# Fitting a nanobody to a helical Pseudomonas protein

A helical surface that mixes carboxylates with nonpolar side chains poses a chemical problem: a binder must cover the oily parts while replacing the water it strips from the charged ones. Here that surface belongs to a DUF3077 domain-containing protein from Pseudomonas, and the binder is a nanobody. All structures and effects on binding come from computation, not experiment.

Target sequence: MIKPTPNPPDIDPASPYESLLANASESLGSATTMLSNFAALLENSHRKTLLGITQVVMLGELAVNQALDKVELKE

Starting nanobody: QVQLVESGGGLVQAGGSLRLSCAASGRTRTRRAMGWFRQAPGKEREIVGAISLSDDSTYYADSVRGRVTISRDYAQNTVYLQMNSLKPEDTAVYYCAAAQMTLPLPYIEVSDMNYWGQGTQVTVSS

The two are predicted to dock like this:
């Protein structure tokens, strides 16, 4: 009876995607901070527009973080 | 899939102090902010305070400002709520919550939170 020799752990092909998602998450979080700081300098309709853009970026960050959680589960 | 577990609640005399703990486990790397909320019987859940996990900046609701402090233990992945000068009006179930998106802290609302703990009862007797 031949037992297979344990292989070293494979490099997970999802590792490059995990790094990409993590970088995207940090970039989107930084964008939220910068947008919020910039919105504080604006008035009226420009401020409303910039805060609206901030919300879109925050939802993007959320989606990336939820995707990142699923990639971690597969590891 | 973050699990949050509060502890440290209980009965305390008015004027006393209590420290609540919120231990996080599971997929915690995507948390961006943590908040403490409370809900008294018959009332809406309201913010007590929050901390940004990127720079540890904090926000406290006016009703508790000066009486509470939020801090972290990075090694145990735990966030604390230190409450001093407790009043009977502070009686509530206290919840910790986590957001998976960066929030400008003064604009934190219940709907911004993605994960919730089970709650811990705090009762302040006169």
């Amino acid at each position: 009876m031949i037992k297979p020799t344990p292989n070293p752990p494979d490099i997970d092909p999802a590792s490059p995607y995990e790094s990409l998602l993590a970088n995207a998450s940090e970039s989107l979080g930084s964008a939220t901070t910068m947008l919020s700081n910039f919105a504080a300098l604006l008035e009226n309709s420009h401020r409303k527009t910039l805060l609206g853009i901030t919300q879109v970026v925050m939802l993007g960050e959320l989606a990336v973080n939820q995707a990142l959680d699923k990639v971690e589960l597969k590891e | 899939q973050v699990q949050l577990v509060e502890s440290g609640g209980g009965l305390v005399q008015a004027g006393g102090s209590l420290r609540l703990s919120c231990a996080a486990s599971g997929r915690t790397r995507t948390r961006r902010a943590m908040g403490w909320f409370r809900q008294a019987p018959g009332k809406e859940r309201e913010i007590v305070g929050a901390i940004s996990l990127s720079d540890d900046s904090t926000y406290y609701a006016d009703s508790v400002r000066g009486r509470v402090t939020i801090s972290r233990d990075y090694a145990q992945n735990t966030v604390y709520l230190q409450m001093n000068s407790l009043k009977p009006e502070d009686t509530a179930v206290y919840y910790c919550a986590a957001a998976q998106m960066t929030l400008p802290l003064p604009y934190i609302e219940v709907s911004d939170m993605n994960y919730w703990g089970q709650g811990t009862q705090v009762t302040v007797s006169s």

Residues are numbered sequentially along each chain. Mutations are always in the nanobody, and each mutant is built on and compared with the working design, the best so far.

## 1. Positions 107 and 114

What happens with phenylalanine in place of Tyr107 and tyrosine in place of Asn114? In CDR3, Tyr107 has no steady target contact, and Asn114 grazes target Leu62.

The mutant ranks far lower, with no reliable binding pose. The sparse original contacts do not explain why.

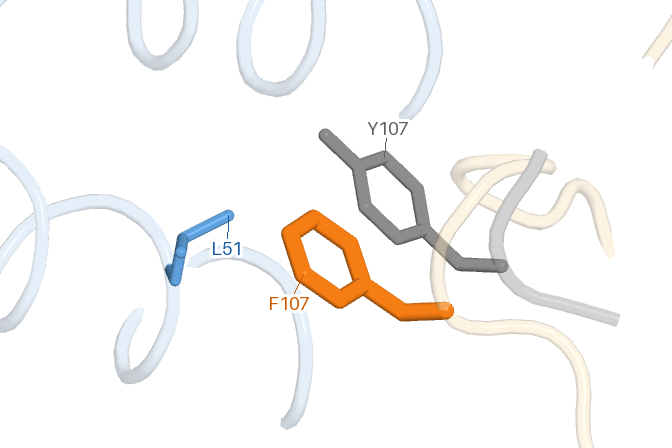
Phenylalanine in place of Tyr107 near target Leu51, with the old side chain gray, the new one orange and the target blue. Dashes in these pictures mark polar contacts in a single prediction; the text goes by what most predictions agree on, which may be fewer bonds.

## 2. Position 29

Can tyrosine serve in place of Arg29, a CDR1 residue that forms salt bridges with target Glu18 and Glu72?

The mutant is predicted to bind much worse, and its placement becomes uncertain. A neutral ring cannot form salt bridges, which may contribute.

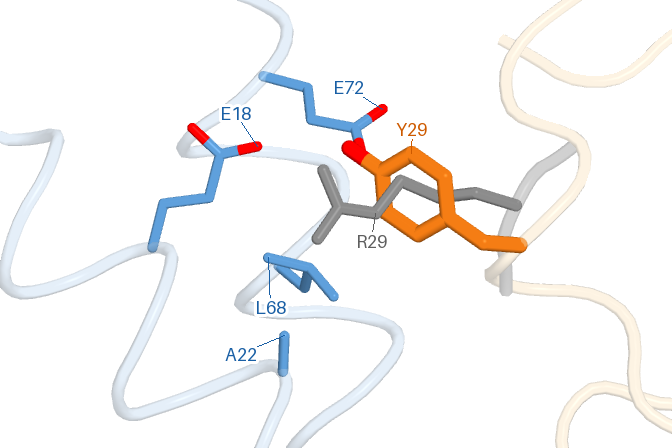
Tyrosine in place of Arg29, overlaid on the earlier pose, near target Glu18, Leu68 and Glu72.

## 3. Position 29

How does lysine fare in place of Arg29, between the same two target glutamates?

It is predicted to impair binding, though less than tyrosine, and again no dependable pose emerges. Charge alone seems insufficient: arginine's longer reach and broad guanidinium group may matter too.

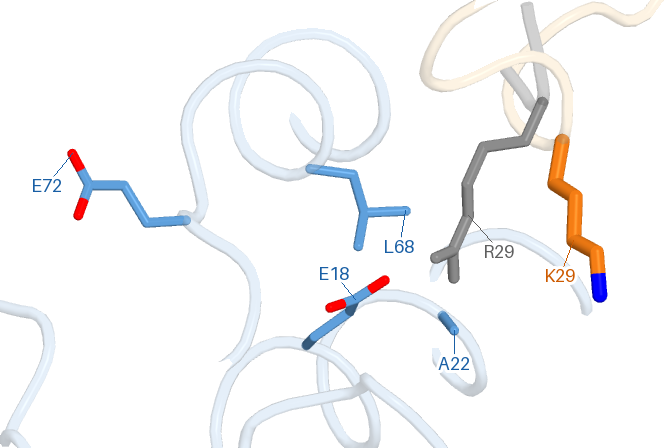
Lysine in place of Arg29, near target Glu18, Leu68 and Glu72.

## 4. Positions 107 and 109

What follows from phenylalanine in place of Tyr107 and proline in place of Glu109, two CDR3 residues without steady target contacts?

The pair is predicted to be harmless but no improvement, so the working design stays. Neither new residue engages the target, though binder Met101 gains contact with target Glu61. This tolerance casts suspicion on Tyr114 in the first mutant.

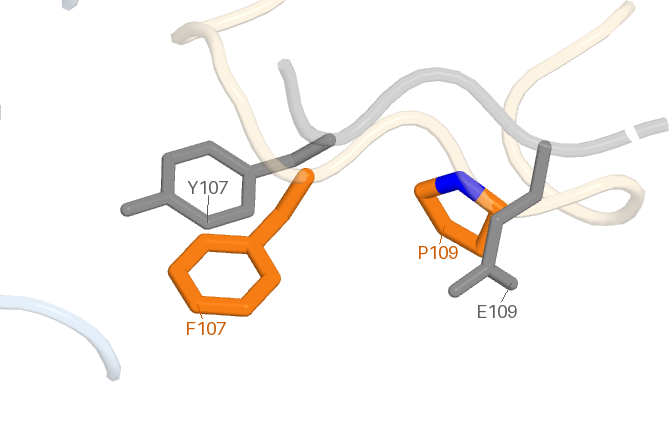
Phenylalanine in place of Tyr107 and proline in place of Glu109, with no target residue close enough to draw.

## 5. Position 104

What does glutamine do in place of Pro104, a CDR3 residue that brushes target Ser36?

The mutant ranks lower and cannot be placed with confidence. Proline restricts the backbone, so the loop may depend on it for its shape.

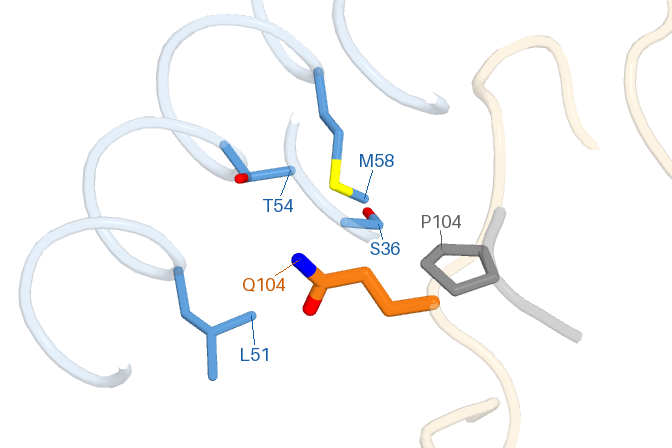
Glutamine in place of Pro104, near target Ser36, Leu51, Thr54 and Met58.

## 6. Position 30

What about glutamine in place of Thr30? This CDR1 threonine lies against target Asn65, Leu68 and Asp69, hydrogen bonding to the aspartate.

The mutation is predicted to improve binding and enters the working design. Gln30 touches only target Asn65, but binder Met101, Thr102 and Tyr107 gain contacts with target Glu61, Gly29 and Arg47, respectively. The benefit may come from how CDR3 now settles.

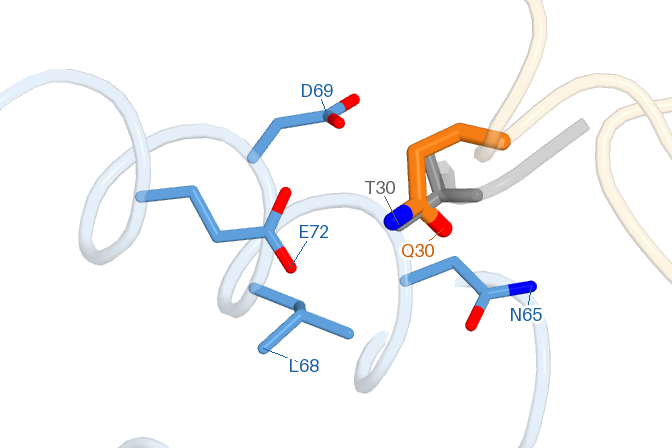
Glutamine in place of Thr30, near target Asn65, Leu68, Asp69 and Glu72.

## 7. Position 104

How does isoleucine perform in place of Pro104, which now rests on target Met58?

It is computed to be strongly unfavorable, leaving no trustworthy pose. A nonpolar side chain is apparently no substitute for proline's compact, rigid ring.

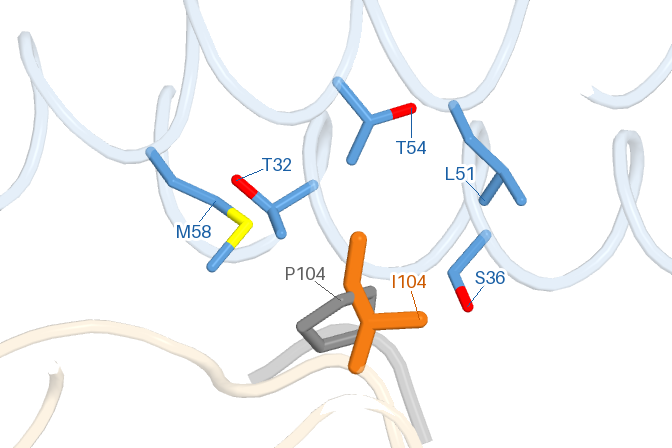
Isoleucine in place of Pro104, near target Leu51, Thr54 and Met58.

## 8. Positions 32 and 103

What results from threonine in place of Arg32 and isoleucine in place of Leu103? Arg32 in CDR1 hydrogen bonds to target Ser25 and Asn65 and pairs with Glu61; Leu103 skims target Thr32 and Met58.

This mutant ranks far lower, and its pose is uncertain. Short, neutral threonine could hardly sustain the arginine's network, making it the likelier cause, although neither mutation is tested alone.

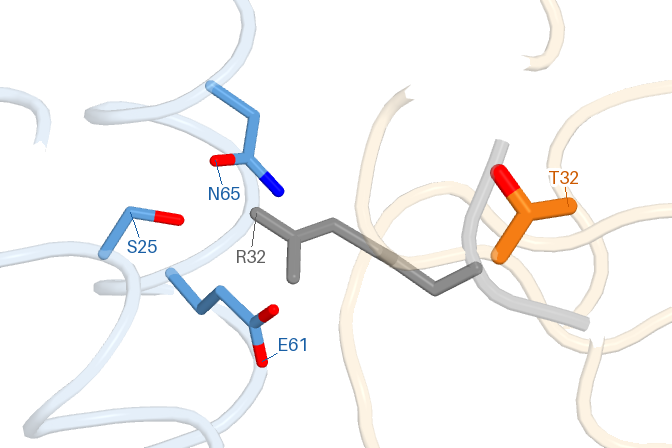
Threonine in place of Arg32, overlaid on the earlier pose, near target Ser25, Glu61 and Asn65.

## 9. Position 112

What is the effect of glutamate in place of Asp112, a CDR3 residue that hydrogen bonds to target Gln55 and leans on Met58?

Predicted binding is much worse, with no convincing pose. The charge is unchanged, so the extra methylene probably misplaces the carboxylate.

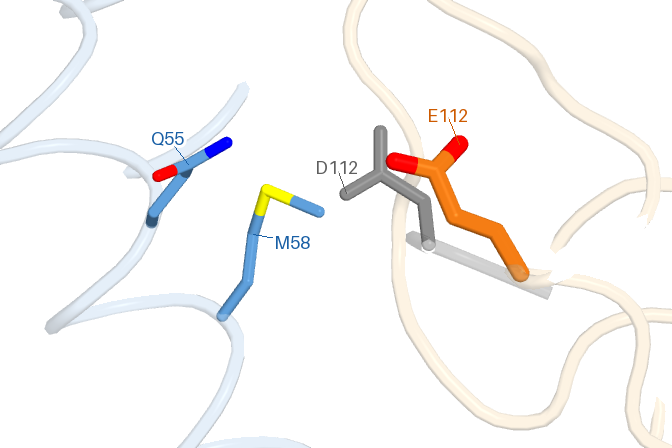
Glutamate in place of Asp112, near target Gln55 and Met58.

## 10. Positions 30 and 105

How do glutamate in place of Gln30 and phenylalanine in place of Leu105 behave together? Gln30 contacts target Asn65, while Leu105 in CDR3 just reaches target Ser36.

They are predicted to be very harmful, and no reliable pose results. Target Asp69 and Glu72 could repel the new carboxylate, but the bulkier ring may also contribute.

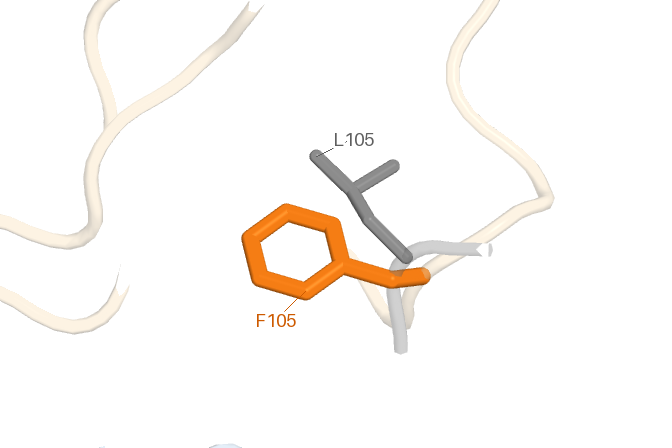
Phenylalanine in place of Leu105, with no target residue close enough to draw.

## 11. Positions 54 and 107

What comes of arginine in place of Ser54 and phenylalanine in place of Tyr107? Ser54 in CDR2 has no steady target contact. Tyr107 is now modelled against target Ser36, Ala39, Arg47 and Leu51, with a hydrogen bond to the Ala40 backbone.

The mutant ranks higher and becomes the working design. Arg54 forms a salt bridge with target Glu26, covers Gly29 and hydrogen bonds to Ser30. Phe107 keeps the ring's contacts, trading the hydrogen bond for packing against target Ala40. Binder Gln30 and Gln100 gain hydrogen bonds to target Glu72 and Gln66, respectively. The new charge pair plausibly helps, but credit cannot be divided.

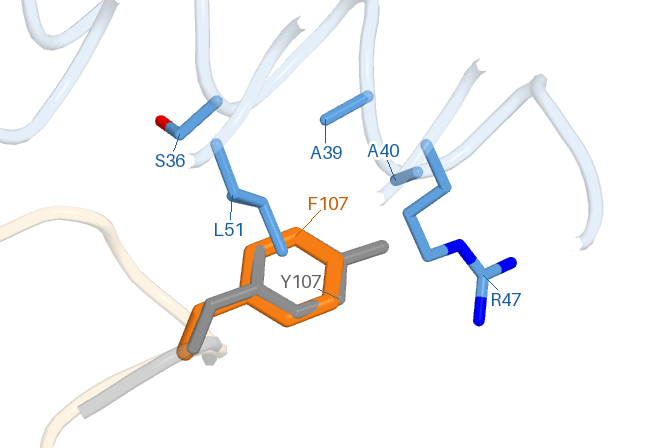
Phenylalanine in place of Tyr107, near target Ser36, Ala39, Ala40, Arg47 and Leu51.

## 12. Positions 30 and 106

What happens with threonine in place of Gln30 and glutamate in place of Pro106? Gln30 now touches target Asn65, Leu68 and Asp69 and hydrogen bonds to Glu72; Pro106 makes no steady target contact.

The pair is computed to be highly unfavorable. Thr30 keeps the packing and bonds to target Asp69 instead, and Glu106 finds no partner. Binder Arg29 regains target Glu18, but Gln100, Met101 and Phe107 each lose a contact. Either mutation could be unsettling CDR3.

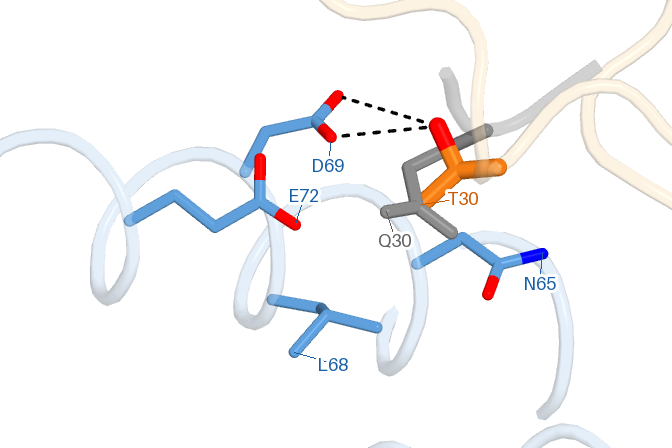
Threonine in place of Gln30, near target Asn65, Leu68, Asp69 and Glu72.

## 13. Position 31

Does isoleucine in place of Arg31 matter, given that this CDR1 arginine has no steady target contact?

It is predicted to be helpful and joins the working design. Ile31 also stays clear of the target. Binder Pro104 gains target Thr54, while Gln100 loses target Leu62 and Gln66, and Phe107 loses target Ser36. These shifts do not explain the gain, which may reflect loop shape.

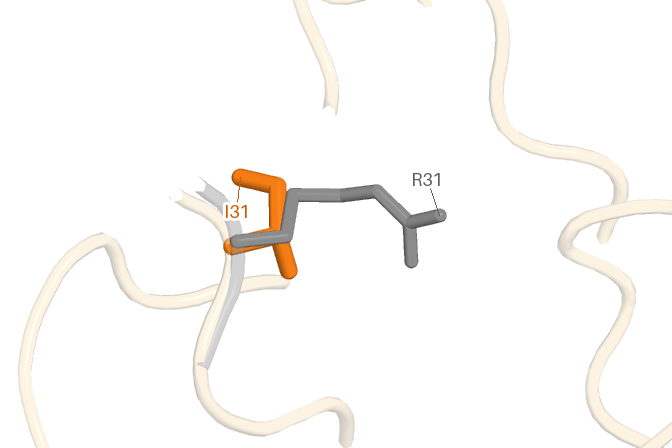
Isoleucine in place of Arg31, with no target residue close enough to draw.

## 14. Positions 104 and 107

What of valine in place of Pro104 and isoleucine in place of Phe107? The proline sits on target Thr54 and Met58, the phenylalanine on target Ala39, Ala40, Arg47 and Leu51.

The mutant is predicted to bind far worse. Val104 touches target Ser36 and Met58, Ile107 has no steady contact, and binder Arg32, Met101 and Thr102 each lose an interaction. Lost rigidity and lost aromatic surface may both count.

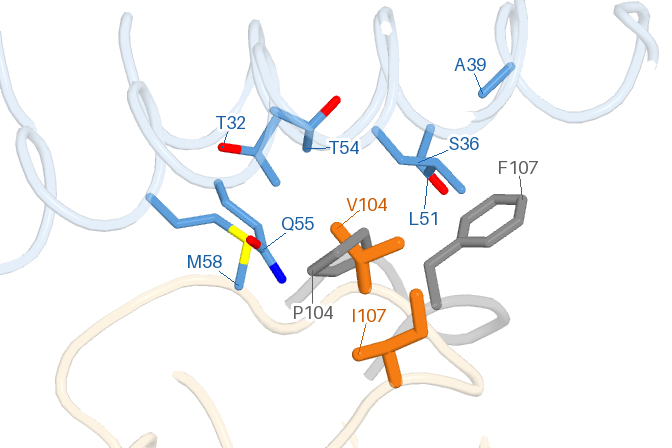
Valine in place of Pro104 and isoleucine in place of Phe107, near target Ser36, Ala39, Leu51, Thr54 and Met58.

## 15. Positions 104 and 114

How does the design respond to histidine in place of Pro104 and methionine in place of Asn114? Pro104 contacts target Thr54 and Met58, and Asn114 grazes target Leu62.

It ranks much lower. His104 instead hydrogen bonds to target Ser36, and Met114 only brushes target Leu62 and Gln66. Binder Arg54 gains packing against target Ser30, but Phe107 loses both target alanines and Asp112 leaves target Met58, suggesting a displaced CDR3.

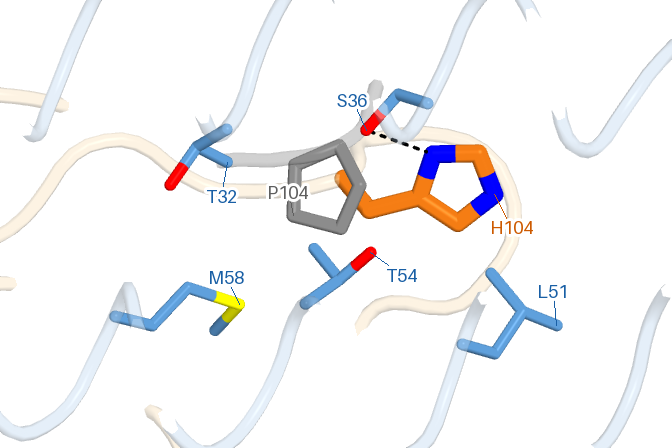
Histidine in place of Pro104, near target Ser36, Thr54 and Met58.

## 16. Positions 27 and 107

What follows from lysine in place of Arg27 and asparagine in place of Phe107? Arg27 in CDR1 pairs with target Glu72 and touches Leu73; Phe107 covers target Ala39, Ala40, Arg47 and Leu51.

Together they are predicted to impair binding severely. Lys27 contacts target Glu75 instead, Asn107 merely skims target Ser36 and Leu51, and binder Pro104 loses target Thr54. Both the missing salt bridge and the uncovered nonpolar patch probably matter.

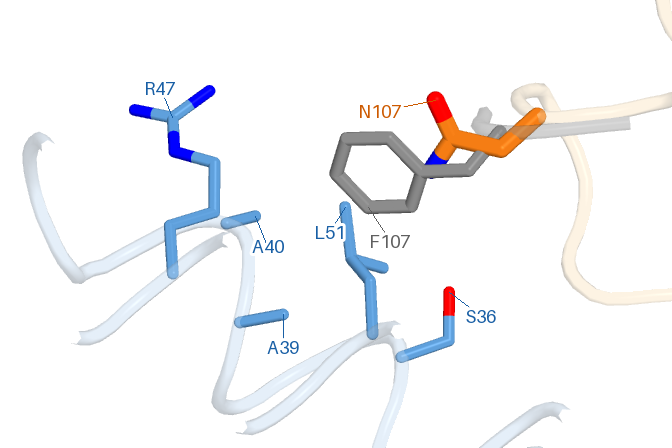
Asparagine in place of Phe107, near target Ala39, Ala40, Arg47 and Leu51.

## 17. Positions 104 and 106

What do tyrosine in place of Pro104 and asparagine in place of Pro106 do? Pro104 rests on target Thr54 and Met58, while Pro106 lightly touches target Ser36.

The mutant ranks far lower, without a credible pose. Removing two prolines may leave CDR3 too flexible, and tyrosine may crowd the site.

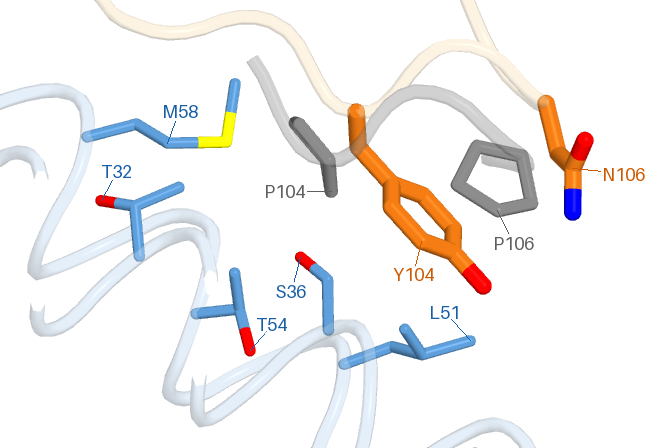
Tyrosine in place of Pro104 and asparagine in place of Pro106, near target Ser36, Thr54 and Met58.

## What the target asks of a binder

The best design is mutant 13, carrying Gln30, Ile31, Arg54 and Phe107. It has a confidently modelled interface and is predicted to bind far better than the starting nanobody.

Final sequence: QVQLVESGGGLVQAGGSLRLSCAASGRTRQIRAMGWFRQAPGKEREIVGAISLRDDSTYYADSVRGRVTISRDYAQNTVYLQMNSLKPEDTAVYYCAAAQMTLPLPFIEVSDMNYWGQGTQVTVSS

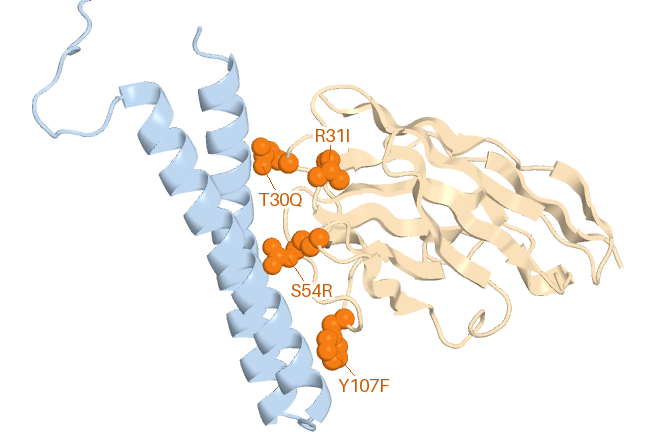
The final complex, with the target pale blue, the binder pale orange and side chains that differ from the start as orange spheres.

The predictions favor arginines facing the target's glutamates: binder Arg27 and Arg29 at Glu72, Arg32 at Glu61, and Arg54 at Glu26. They prefer neutral glutamine at binder position 30, beside target Asp69, and isoleucine over arginine at the noncontacting position 31.

In CDR3, they favor proline at 104 against target Thr54 and Met58, an aromatic ring at 107 over target Ala39, Ala40, Arg47 and Leu51, and a short aspartate at 112 for target Gln55. Binder Gln100, Met101 and Thr102, never mutated, supply hydrogen bonds and packing around target Glu61, Leu62 and Asn65.

The predictions argue against replacing Pro104, lengthening Asp112 or exchanging Arg29, even for lysine. On the weaker evidence of paired mutations, they also discourage replacing Arg27, Arg32 or Pro106, an acid at 30, a nonaromatic residue at 107 and extra bulk at 114.